# Single and paired changes in a nanobody against a bacterial DUF1801 protein

The starting design was a 116-residue nanobody, modelled against a bacterial DUF1801 domain-containing protein. All structures and changes in binding described here are computational predictions rather than experimental observations.

Target sequence: MAMKKSVESVSDYISAAPAWARPILRELRRVIRTAAPKAKESISYQMPYYALDGRVAYFGAYQAHCSFHWISSEDKREFSNVLAKARVVGSTLQIPKGEKVPTTLIRRIVQAHVRRNLAKKKK

Starting nanobody: QVQLQESGGGLVQAGGSLRLSCVASGRTSSNSARVWFRQAPGKERKFVAAIDSRGTMYAESVKGRFTISRDNAKNTVHLQMNSLKPEDTAVYYCHSYNGYTLEEYWGKGTQVTVSS

Predicted complex (target, then binder):
């Protein structure tokens, strides 16, 4: 079902998403907010976005999957074993329709982004 | 259906400039977000710059050197690339995401080569 109006908040984005996507999007939002409670939540690039001293995460829905963006080169080095078993396409972790959110992996990646952003700010 | 066409790539010496264009055709929205990515040989595709109705965003490696802009009347997004370095050598891809239909589109890319 196509969205009818401009999306101004992550709540609006999730509410307007297809029924299959809503539980996945809600879980992604929950994990990111828990891992980065001080991050600012907004809509950027027409999808949910989180910033804290720099970019933390994007996520969004597509026709047949949801995605967590993005997986950096540093993430690929730090989490290589777990990422090798995940559905990573380029810099995107995909969660197909009907599949579970890899909650622990996403939490760890978000925490790593926050830590690296803070380290860059102090230098 | 949306089709994205990049242009403006080429060969340039370090320190030079190029201006990339991405024209959207088909069933488009003037408010759709547009993003430039780049991919060097043997490397992953990386974010370069984005523009939407709320503003612009840049990768740290290009801040101060690249400027993204939008001409909504022509459904075109530009990437002005100044002070080019050999590290900027890549295929540059235009990407569009529609948050209403949940569709994404990619252009075929335009090669940028920066010689030392």
């Amino acid at each position: 079902m196509a969205m009818k109006k401009s999306v101004e908040s992550v709540s609006d984005y999730i509410s307007a998403a297809p029924a299959w996507a809503r539980p996945i999007l809600r879980e992604l939002r929950r994990v990111i907010r828990t891992a980065a409670p001080k991050a600012k939540e907004s809509i950027s690039y027409q999808m949910p976005y989180y910033a804290l001293d720099g970019r933390v995460a994007y996520f969004g829905a597509y026709q047949a999957h949801c995605s967590f963006h993005w997986i950096s080169s540093e993430d690929k080095r730090e989490f290589s074993n777990v990422l090798a078993k995940a559905r990573v396409v380029g810099s995107t972790l995909q969660i197909p329709k009907g599949e579970k959110v890899p909650t622990t992996l996403i939490r760890r990646i978000v925490q790593a982004h926050v830590r690296r952003n803070l380290a860059k700010k102090k230098k | 259906q949306v089709q994205l066409q990049e242009s403006g790539g080429g060969l340039v010496q370090a320190g030079g400039s190029l201006r990339l264009s991405c024209v959207a055709s088909g069933r488009t929205s003037s408010n759709s977000a547009r993003v430039w990515f780049r991919q060097a040989p043997g490397k992953e595709r990386k974010f370069v710059a984005a523009i939407d109705s709320r503003g612009t965003m840049y990768a740290e490696s290009v801040k101060g050197r690249f400027t993204i802009s939008r001409d909504n009347a022509k459904n075109t997004v530009h990437l002005q690339m100044n002070s080019l370095k050999p590290e900027d050598t890549a295929v540059y891809y235009c990407h569009s995401y529609n948050g209403y239909t949940l569709e994404e589109y990619w252009g075929k890319g335009t090669q940028v080569t920066v010689s030392s």

Residues are numbered sequentially along each chain, not by an antibody scheme. The nanobody gathered around the target loop bearing Y45 and Q46, with A33 and V35 of CDR1 and H95 of CDR3 resting against Y45. Y97, L102 and E104 of CDR3 reached the target's Y62, while R54 of CDR2 formed a salt bridge with its E8. Each round altered the best design so far, called the baseline.

## Round 1: S32T

S32T, in CDR1, was predicted to be harmless but brought no gain, so the baseline stood. Serine had only grazed the target's Q46, and threonine did the same. The added methyl group apparently found little to do at this edge of the interface.

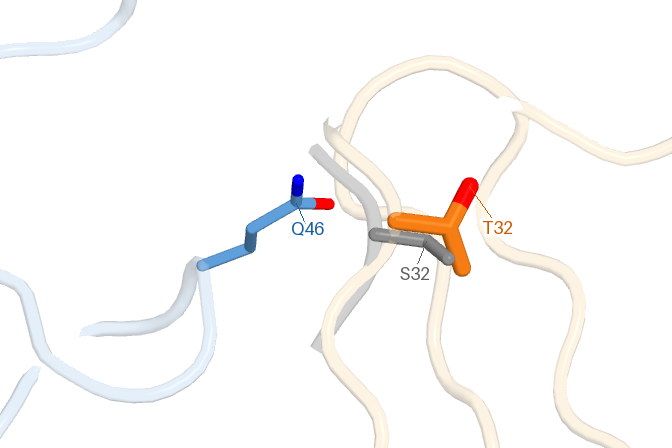
S32T beside the target's Q46, with the old side chain gray, the new one orange and target residues blue. Throughout, dashed lines are the polar contacts of just the one model drawn; the text goes by what most predictions agree on, which may be fewer bonds.

## Round 2: L102Y

L102Y, in CDR3, was predicted to boost binding and entered the baseline. Leucine had lain against the target's P18, A61 and Y62. Tyrosine gave up Y62 but kept the others, extended across Y13, A16 and A17, and hydrogen-bonded to the backbone of Y13 and A17. This patch probably suits a ring that covers small nonpolar side chains while carrying a hydroxyl to exposed backbone. The binder's G99 also gained a backbone hydrogen bond to the target's S6.

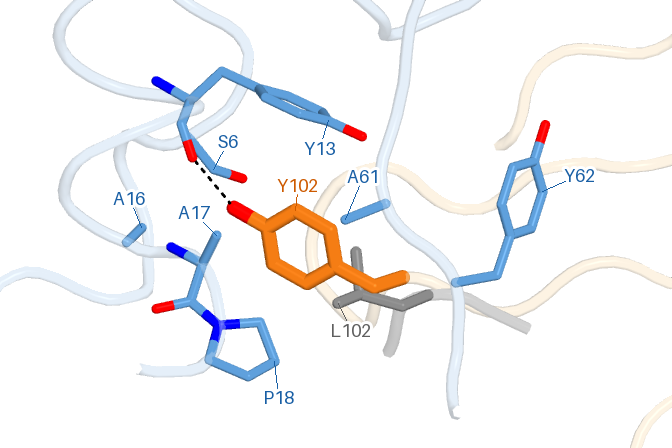
L102Y with target residues Y13, A16, A17, P18, A61 and Y62.

## Round 3: H95I

With H95I in CDR3, predicted affinity was lower, and the change was dropped. Histidine had both packed against the target's Y45 and hydrogen-bonded to it, whereas isoleucine made no lasting contact. The binder's A50 and M57 now met Y45 and its V35 lost touch, suggesting a rearrangement that could not replace the flat, polar ring.

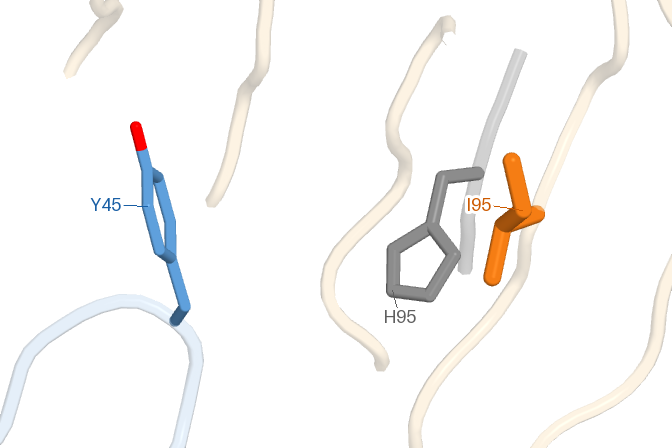
H95I and the target's Y45.

## Round 4: Y97D

Y97D, in CDR3, was predicted to be severely harmful and was discarded. Tyrosine had nestled among the target's Y45, Q46, M47 and Y62, with hydrogen bonds to Y13 and the backbone of A61. With aspartate, no reliable binding arrangement emerged. A short, charged side chain would be expected to leave this largely nonpolar pocket unfilled and be costly to bury.

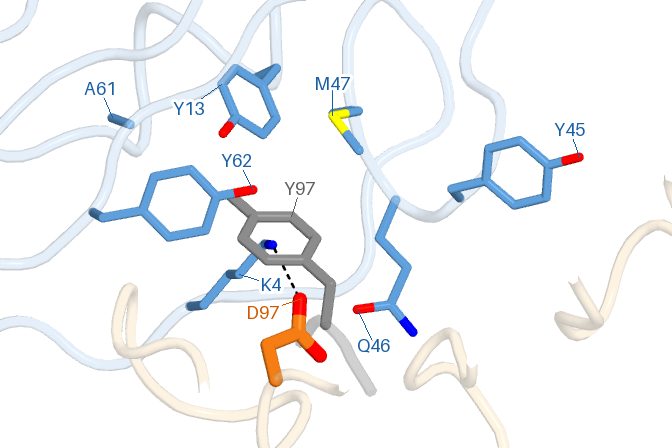
Y97D with target residues Y13, Y45, Q46, M47, A61 and Y62.

## Round 5: Y97G

Predicted binding was also far weaker with Y97G, leaving the baseline unchanged. Glycine removed the side chain responsible for tyrosine's packing and hydrogen bonds, and the nanobody could not be placed with confidence. Since glycine adds no charge, losing the tyrosine seemed damaging in itself.

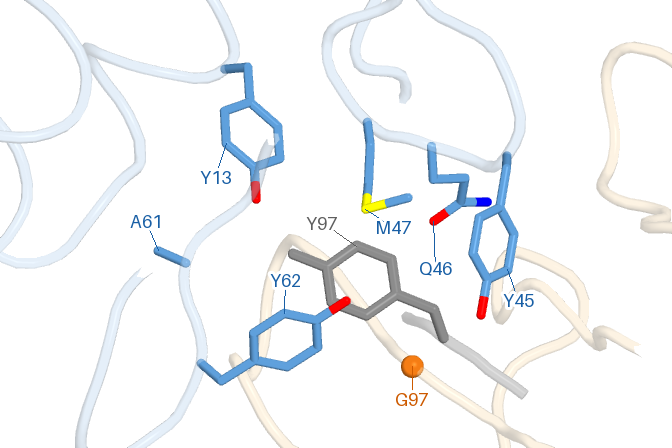
Y97G amid the target's Y13, Y45, M47 and Y62.

## Round 6: R54K and Y102L

Together, R54K in CDR2 and Y102L in CDR3 were predicted to diminish binding, and neither was kept. Arginine had hydrogen-bonded to the backbone of the target's V7 and I43, while lysine formed a salt bridge with E8 instead. Leucine returned to P18, A61 and Y62, giving up tyrosine's hold on Y13, A16 and A17. Reversing the gain of round 2 was a plausible cause, although this pair could not separate the effects.

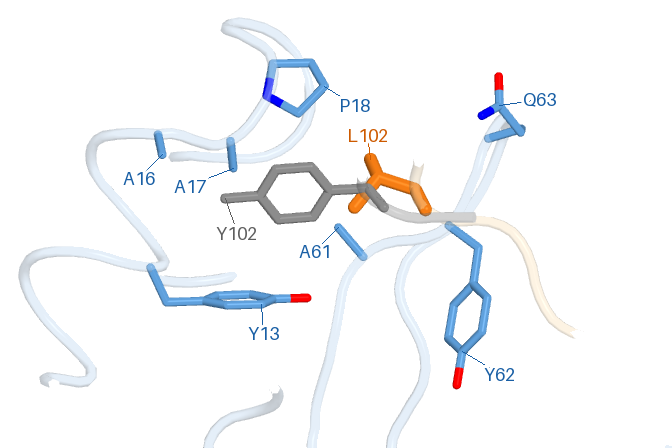
Y102L with target residues Y13, A16, A17, P18, A61, Y62 and Q63.

## Round 7: Y97F

Y97F was predicted to diminish binding sharply and was rejected. Phenylalanine retains the ring and lacks only the hydroxyl, yet it yielded no dependable complex. Filling the pocket therefore appeared insufficient: the hydrogen bonds to the target's Y13 and A61 backbone probably helped fix CDR3 in place.

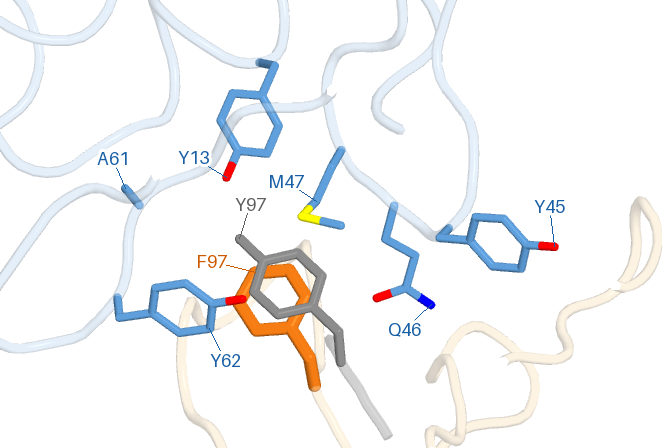
Y97F with the target's Y13, A61 and neighbouring residues.

## Round 8: A33N

A33N, in CDR1, was predicted to be helpful and joined Y102 in the baseline. Alanine had touched the target's Y45 and Q46. Asparagine stayed against Y45 and added a hydrogen bond to its backbone, a plausible advantage for a small amide beside an exposed loop. Other contacts shifted too: the binder's M57 met the target's R55, while its N31 lost a backbone hydrogen bond to Q46.

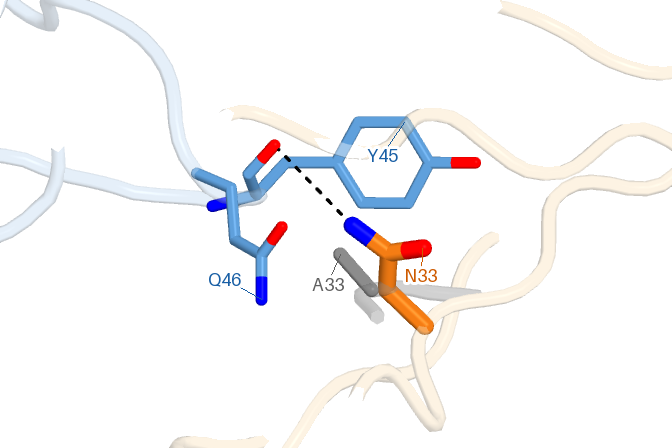
A33N beside the target's Y45 and Q46.

## Round 9: N31H and Y97F

Combining N31H in CDR1 with Y97F made predicted affinity much lower, and the baseline was retained. N31 had only brushed the target's Q46, whereas Y97 had occupied the pocket, and the variant found no convincing fit. Y97F had already done this alone, so little could be concluded about histidine except that it offered no rescue.

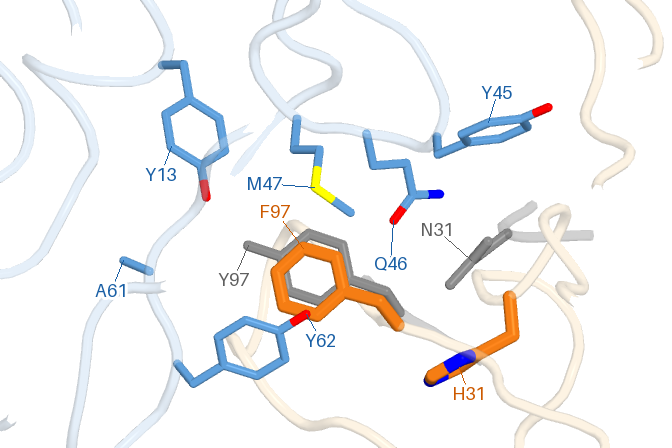
Y97F and N31H, with target residues including Y13, Q46 and A61.

## Round 10: R54S

R54S left predicted binding essentially unchanged and was not adopted. Arginine's hydrogen bond to the backbone of the target's I43 disappeared, and serine made no persistent contact in its place. The binder's H95 gained packing against the target's Y45. The long, charged side chain at position 54 thus seemed dispensable.

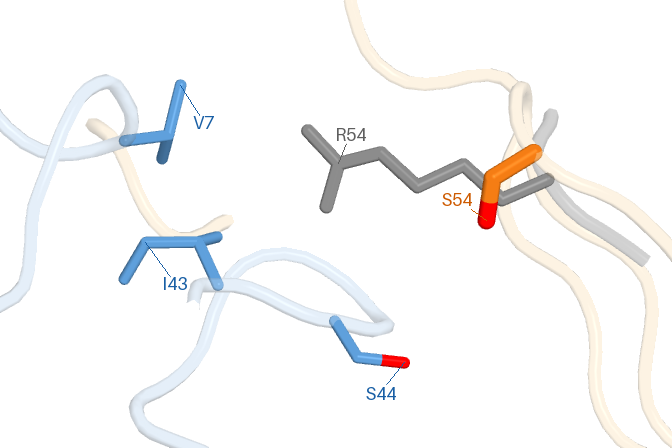
R54S near the target's V7, I43 and S44.

## Round 11: N98V and G99V

The adjacent CDR3 changes N98V and G99V were predicted to be very harmful and were set aside. N98 had scarcely reached the target's Q46, but the backbone of G99 had hydrogen-bonded to S6 and Q46. No trustworthy pose remained. Asparagine and glycine accommodate turns that branched valine resists, so the loop may have been distorted, though neither change was tested alone.

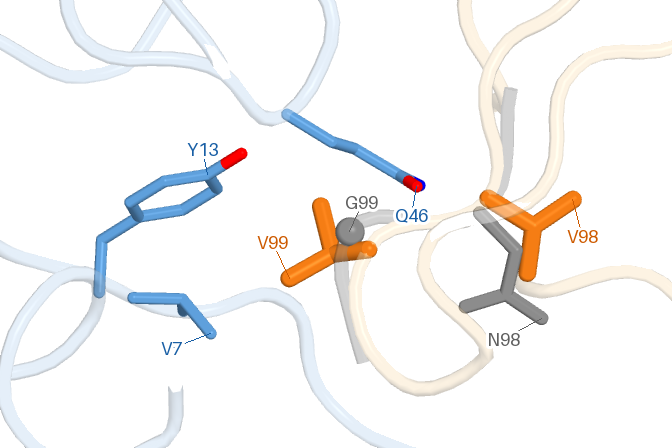
G99V and N98V with target residues V7, Y13 and Q46.

## Round 12: Y102D

Predicted binding was much weaker with Y102D, and tyrosine stayed. Its ring had covered the target's Y13, A16, A17, P18 and A61, whereas the aspartate variant had no well-defined placement. Leucine had supported a complex here, which suggested that the patch needs nonpolar bulk and tolerates a short carboxylate poorly.

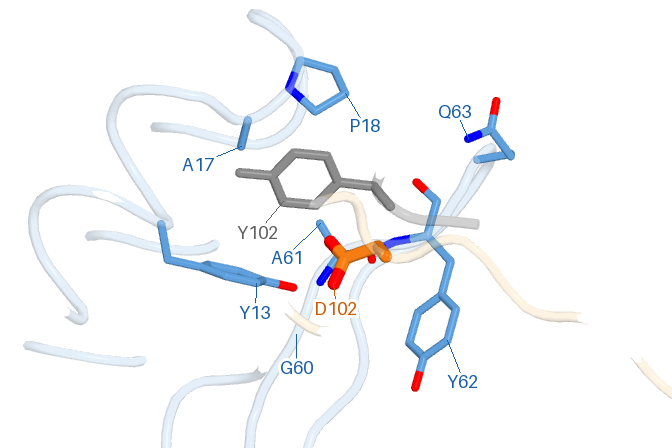
Y102D laid onto the baseline's pose, with the target's Y13, A17, P18, A61 and Y62.

## Round 13: D52E and Y97W

D52E in CDR2, paired with Y97W, was predicted to reduce affinity drastically, and both were discarded. D52 had rested against the target's Y45 and hydrogen-bonded to its backbone, while Y97 had filled the neighbouring pocket. The variant could not be docked reliably. Tryptophan is bulkier than tyrosine and lacks its hydroxyl, a likely problem, but the longer glutamate may also have contributed.

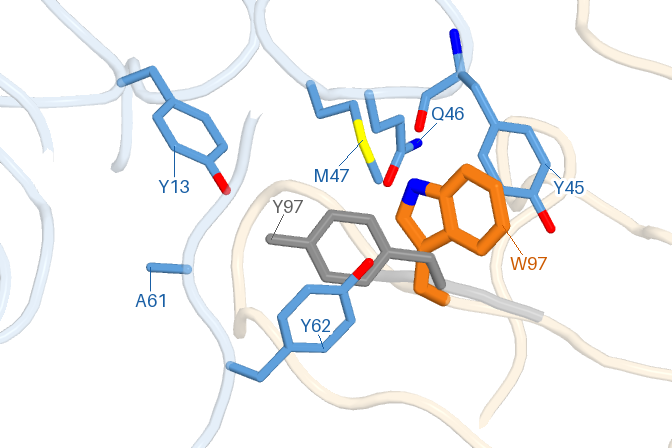
Y97W laid onto the baseline's pose, among the target's Y13, Y45, M47 and Y62.

## Round 14: Y102L

On its own, Y102L was predicted to be harmful, so the baseline held. Leucine again lay against the target's P18, A61 and Y62 but lost the packing on Y13, A16 and A17 and the hydrogen bonds to their stretch of backbone. The binder's G99 also released the target's S6. This supported the reading of round 2, that tyrosine's reach and hydroxyl add to what a hydrophobic side chain provides.

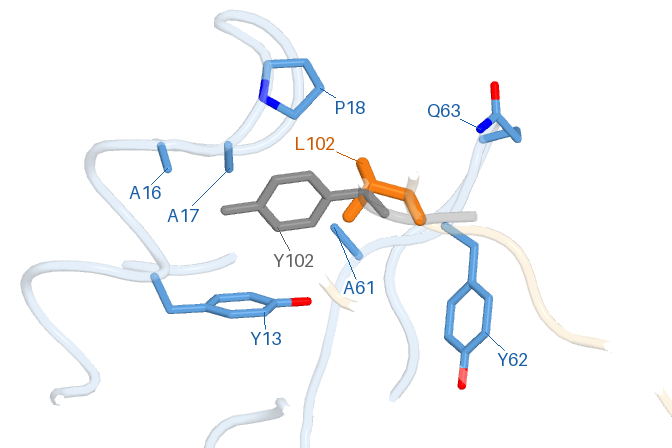
Y102L with the target's Y13, A16, A17, P18, A61 and Y62.

## Round 15: N33L and Y102L

When N33L accompanied Y102L, predicted affinity was far lower, and the pair was rejected. The baseline's hydrogen bonds from N33 to the target's Y45 backbone and from Y102 to its Y13 and A17 backbone gave way to an uncertain pose. Y102L alone had been milder, implicating N33L in the additional loss. Because alanine had been tolerated at position 33, crowding by leucine seemed a better explanation than the missing amide alone.

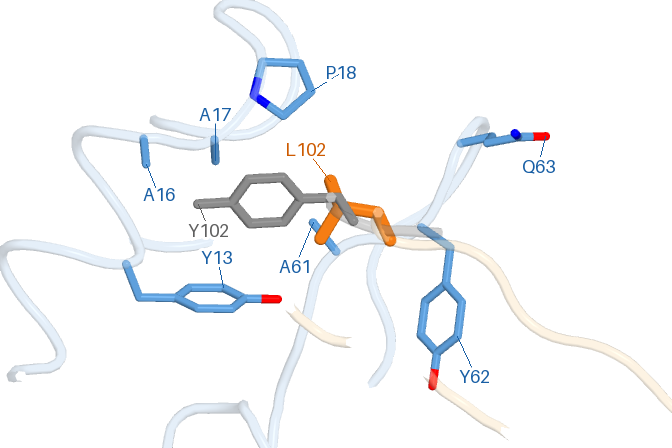
Y102L near target residues Y13, A17, P18, A61 and Y62.

## Round 16: S96N and E103I

S96N and E103I, both in CDR3, were together predicted to boost binding and were carried into the baseline. Before and after, position 96 only skimmed the target's Y45, and position 103 its Q63. The binder's H95 gained packing against Y45, but the contacts did not clearly explain the improvement. An indirect effect on loop shape was possible, and neither change could be credited separately.

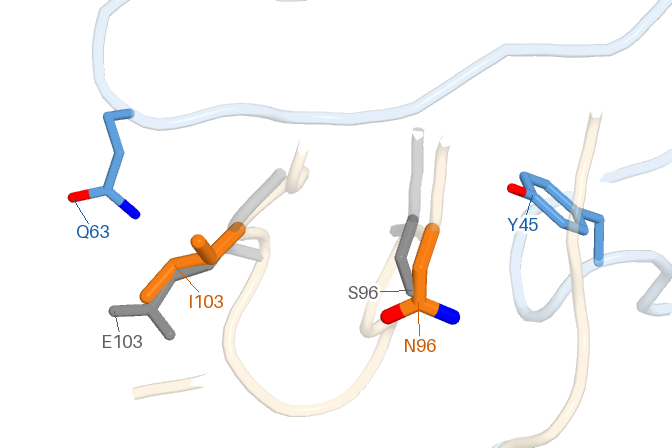
E103I and S96N with the target's Y45 and Q63.

## Round 17: A50L

A50L, in CDR2, was predicted to be neutral and was not retained. Alanine had made no stable contact, whereas leucine reached the target's Y45, and the binder's V35 gained a backbone hydrogen bond to that residue. There appeared to be room for a larger side chain, but further contact with an already well-covered tyrosine brought no evident benefit.

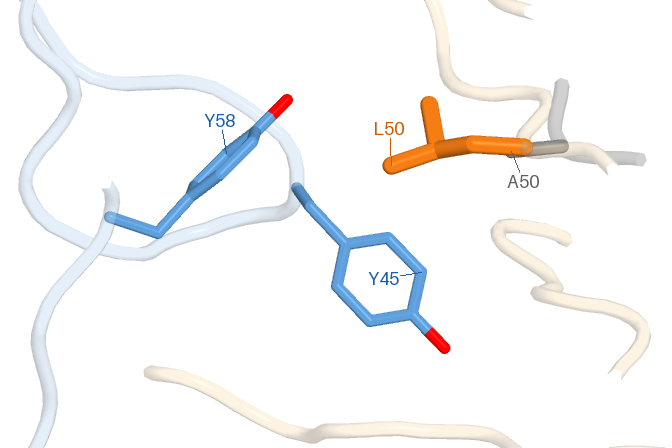
A50L near the target's Y45 and Y58.

## Round 18: D52L and Y97Q

D52L with Y97Q was predicted to weaken binding greatly, and neither was accepted. D52 had hydrogen-bonded to the target's S44 and the backbone of Y45, which a leucine side chain cannot do. Glutamine can form hydrogen bonds but lacks the ring that had packed against Y45, Q46, M47 and Y62. No credible complex resulted, and either loss could have contributed.

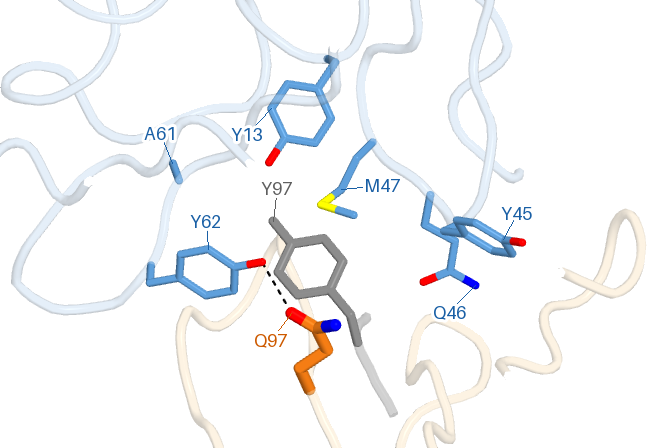
Y97Q with target residues Y13, Y45, Q46, M47, A61 and Y62.

## What the target wants from a binder

The best design came from round 16 and carried A33N, S96N, L102Y and E103I. Its predicted binding was far stronger than the starting design's, and its interface was modelled with confidence.

Final nanobody: QVQLQESGGGLVQAGGSLRLSCVASGRTSSNSNRVWFRQAPGKERKFVAAIDSRGTMYAESVKGRFTISRDNAKNTVHLQMNSLKPEDTAVYYCHNYNGYTYIEYWGKGTQVTVSS

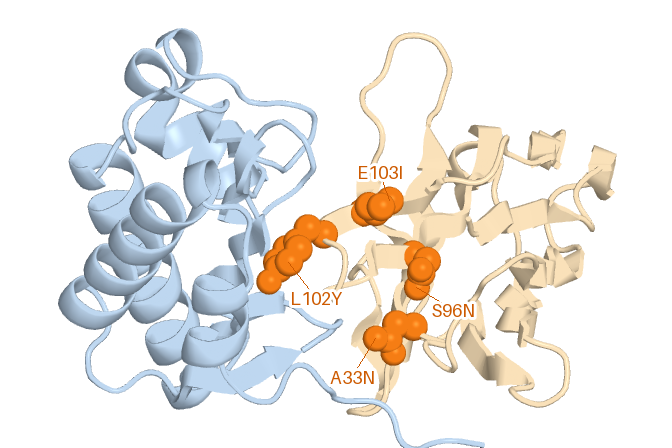
The final complex, with the target pale blue, the binder pale orange and side chains that differ from the start shown as orange spheres.

The predictions favored a CDR3 anchored by tyrosines at positions 97 and 102. Y97 supplied both a ring for the pocket lined by the target's Y45, Q46, M47 and Y62 and a hydroxyl for Y13 and the A61 backbone, and even phenylalanine could not stand in for it. Y102 covered the patch around A16, A17 and P18 while hydrogen-bonding to the target backbone. Leucine was a poorer substitute there, and aspartate a much poorer one.

Around the target's Y45, the predictions favored compact polar residues: histidine over isoleucine at binder position 95, and asparagine over alanine at 33, although N33 retained only its packing in the final model. D52 hydrogen-bonded to the same loop but was never varied alone. N96 and I103 were favored as a pair, while the changes tried singly at 32, 50 and 54 made little difference.

The predictions argued against replacing Y97, putting a short acidic residue at either anchor, placing valines at both 98 and 99, or introducing leucine at 33, at least alongside L102. Overall, they favored side chains that combine close packing with a well-placed hydrogen bond over those that are merely hydrophobic.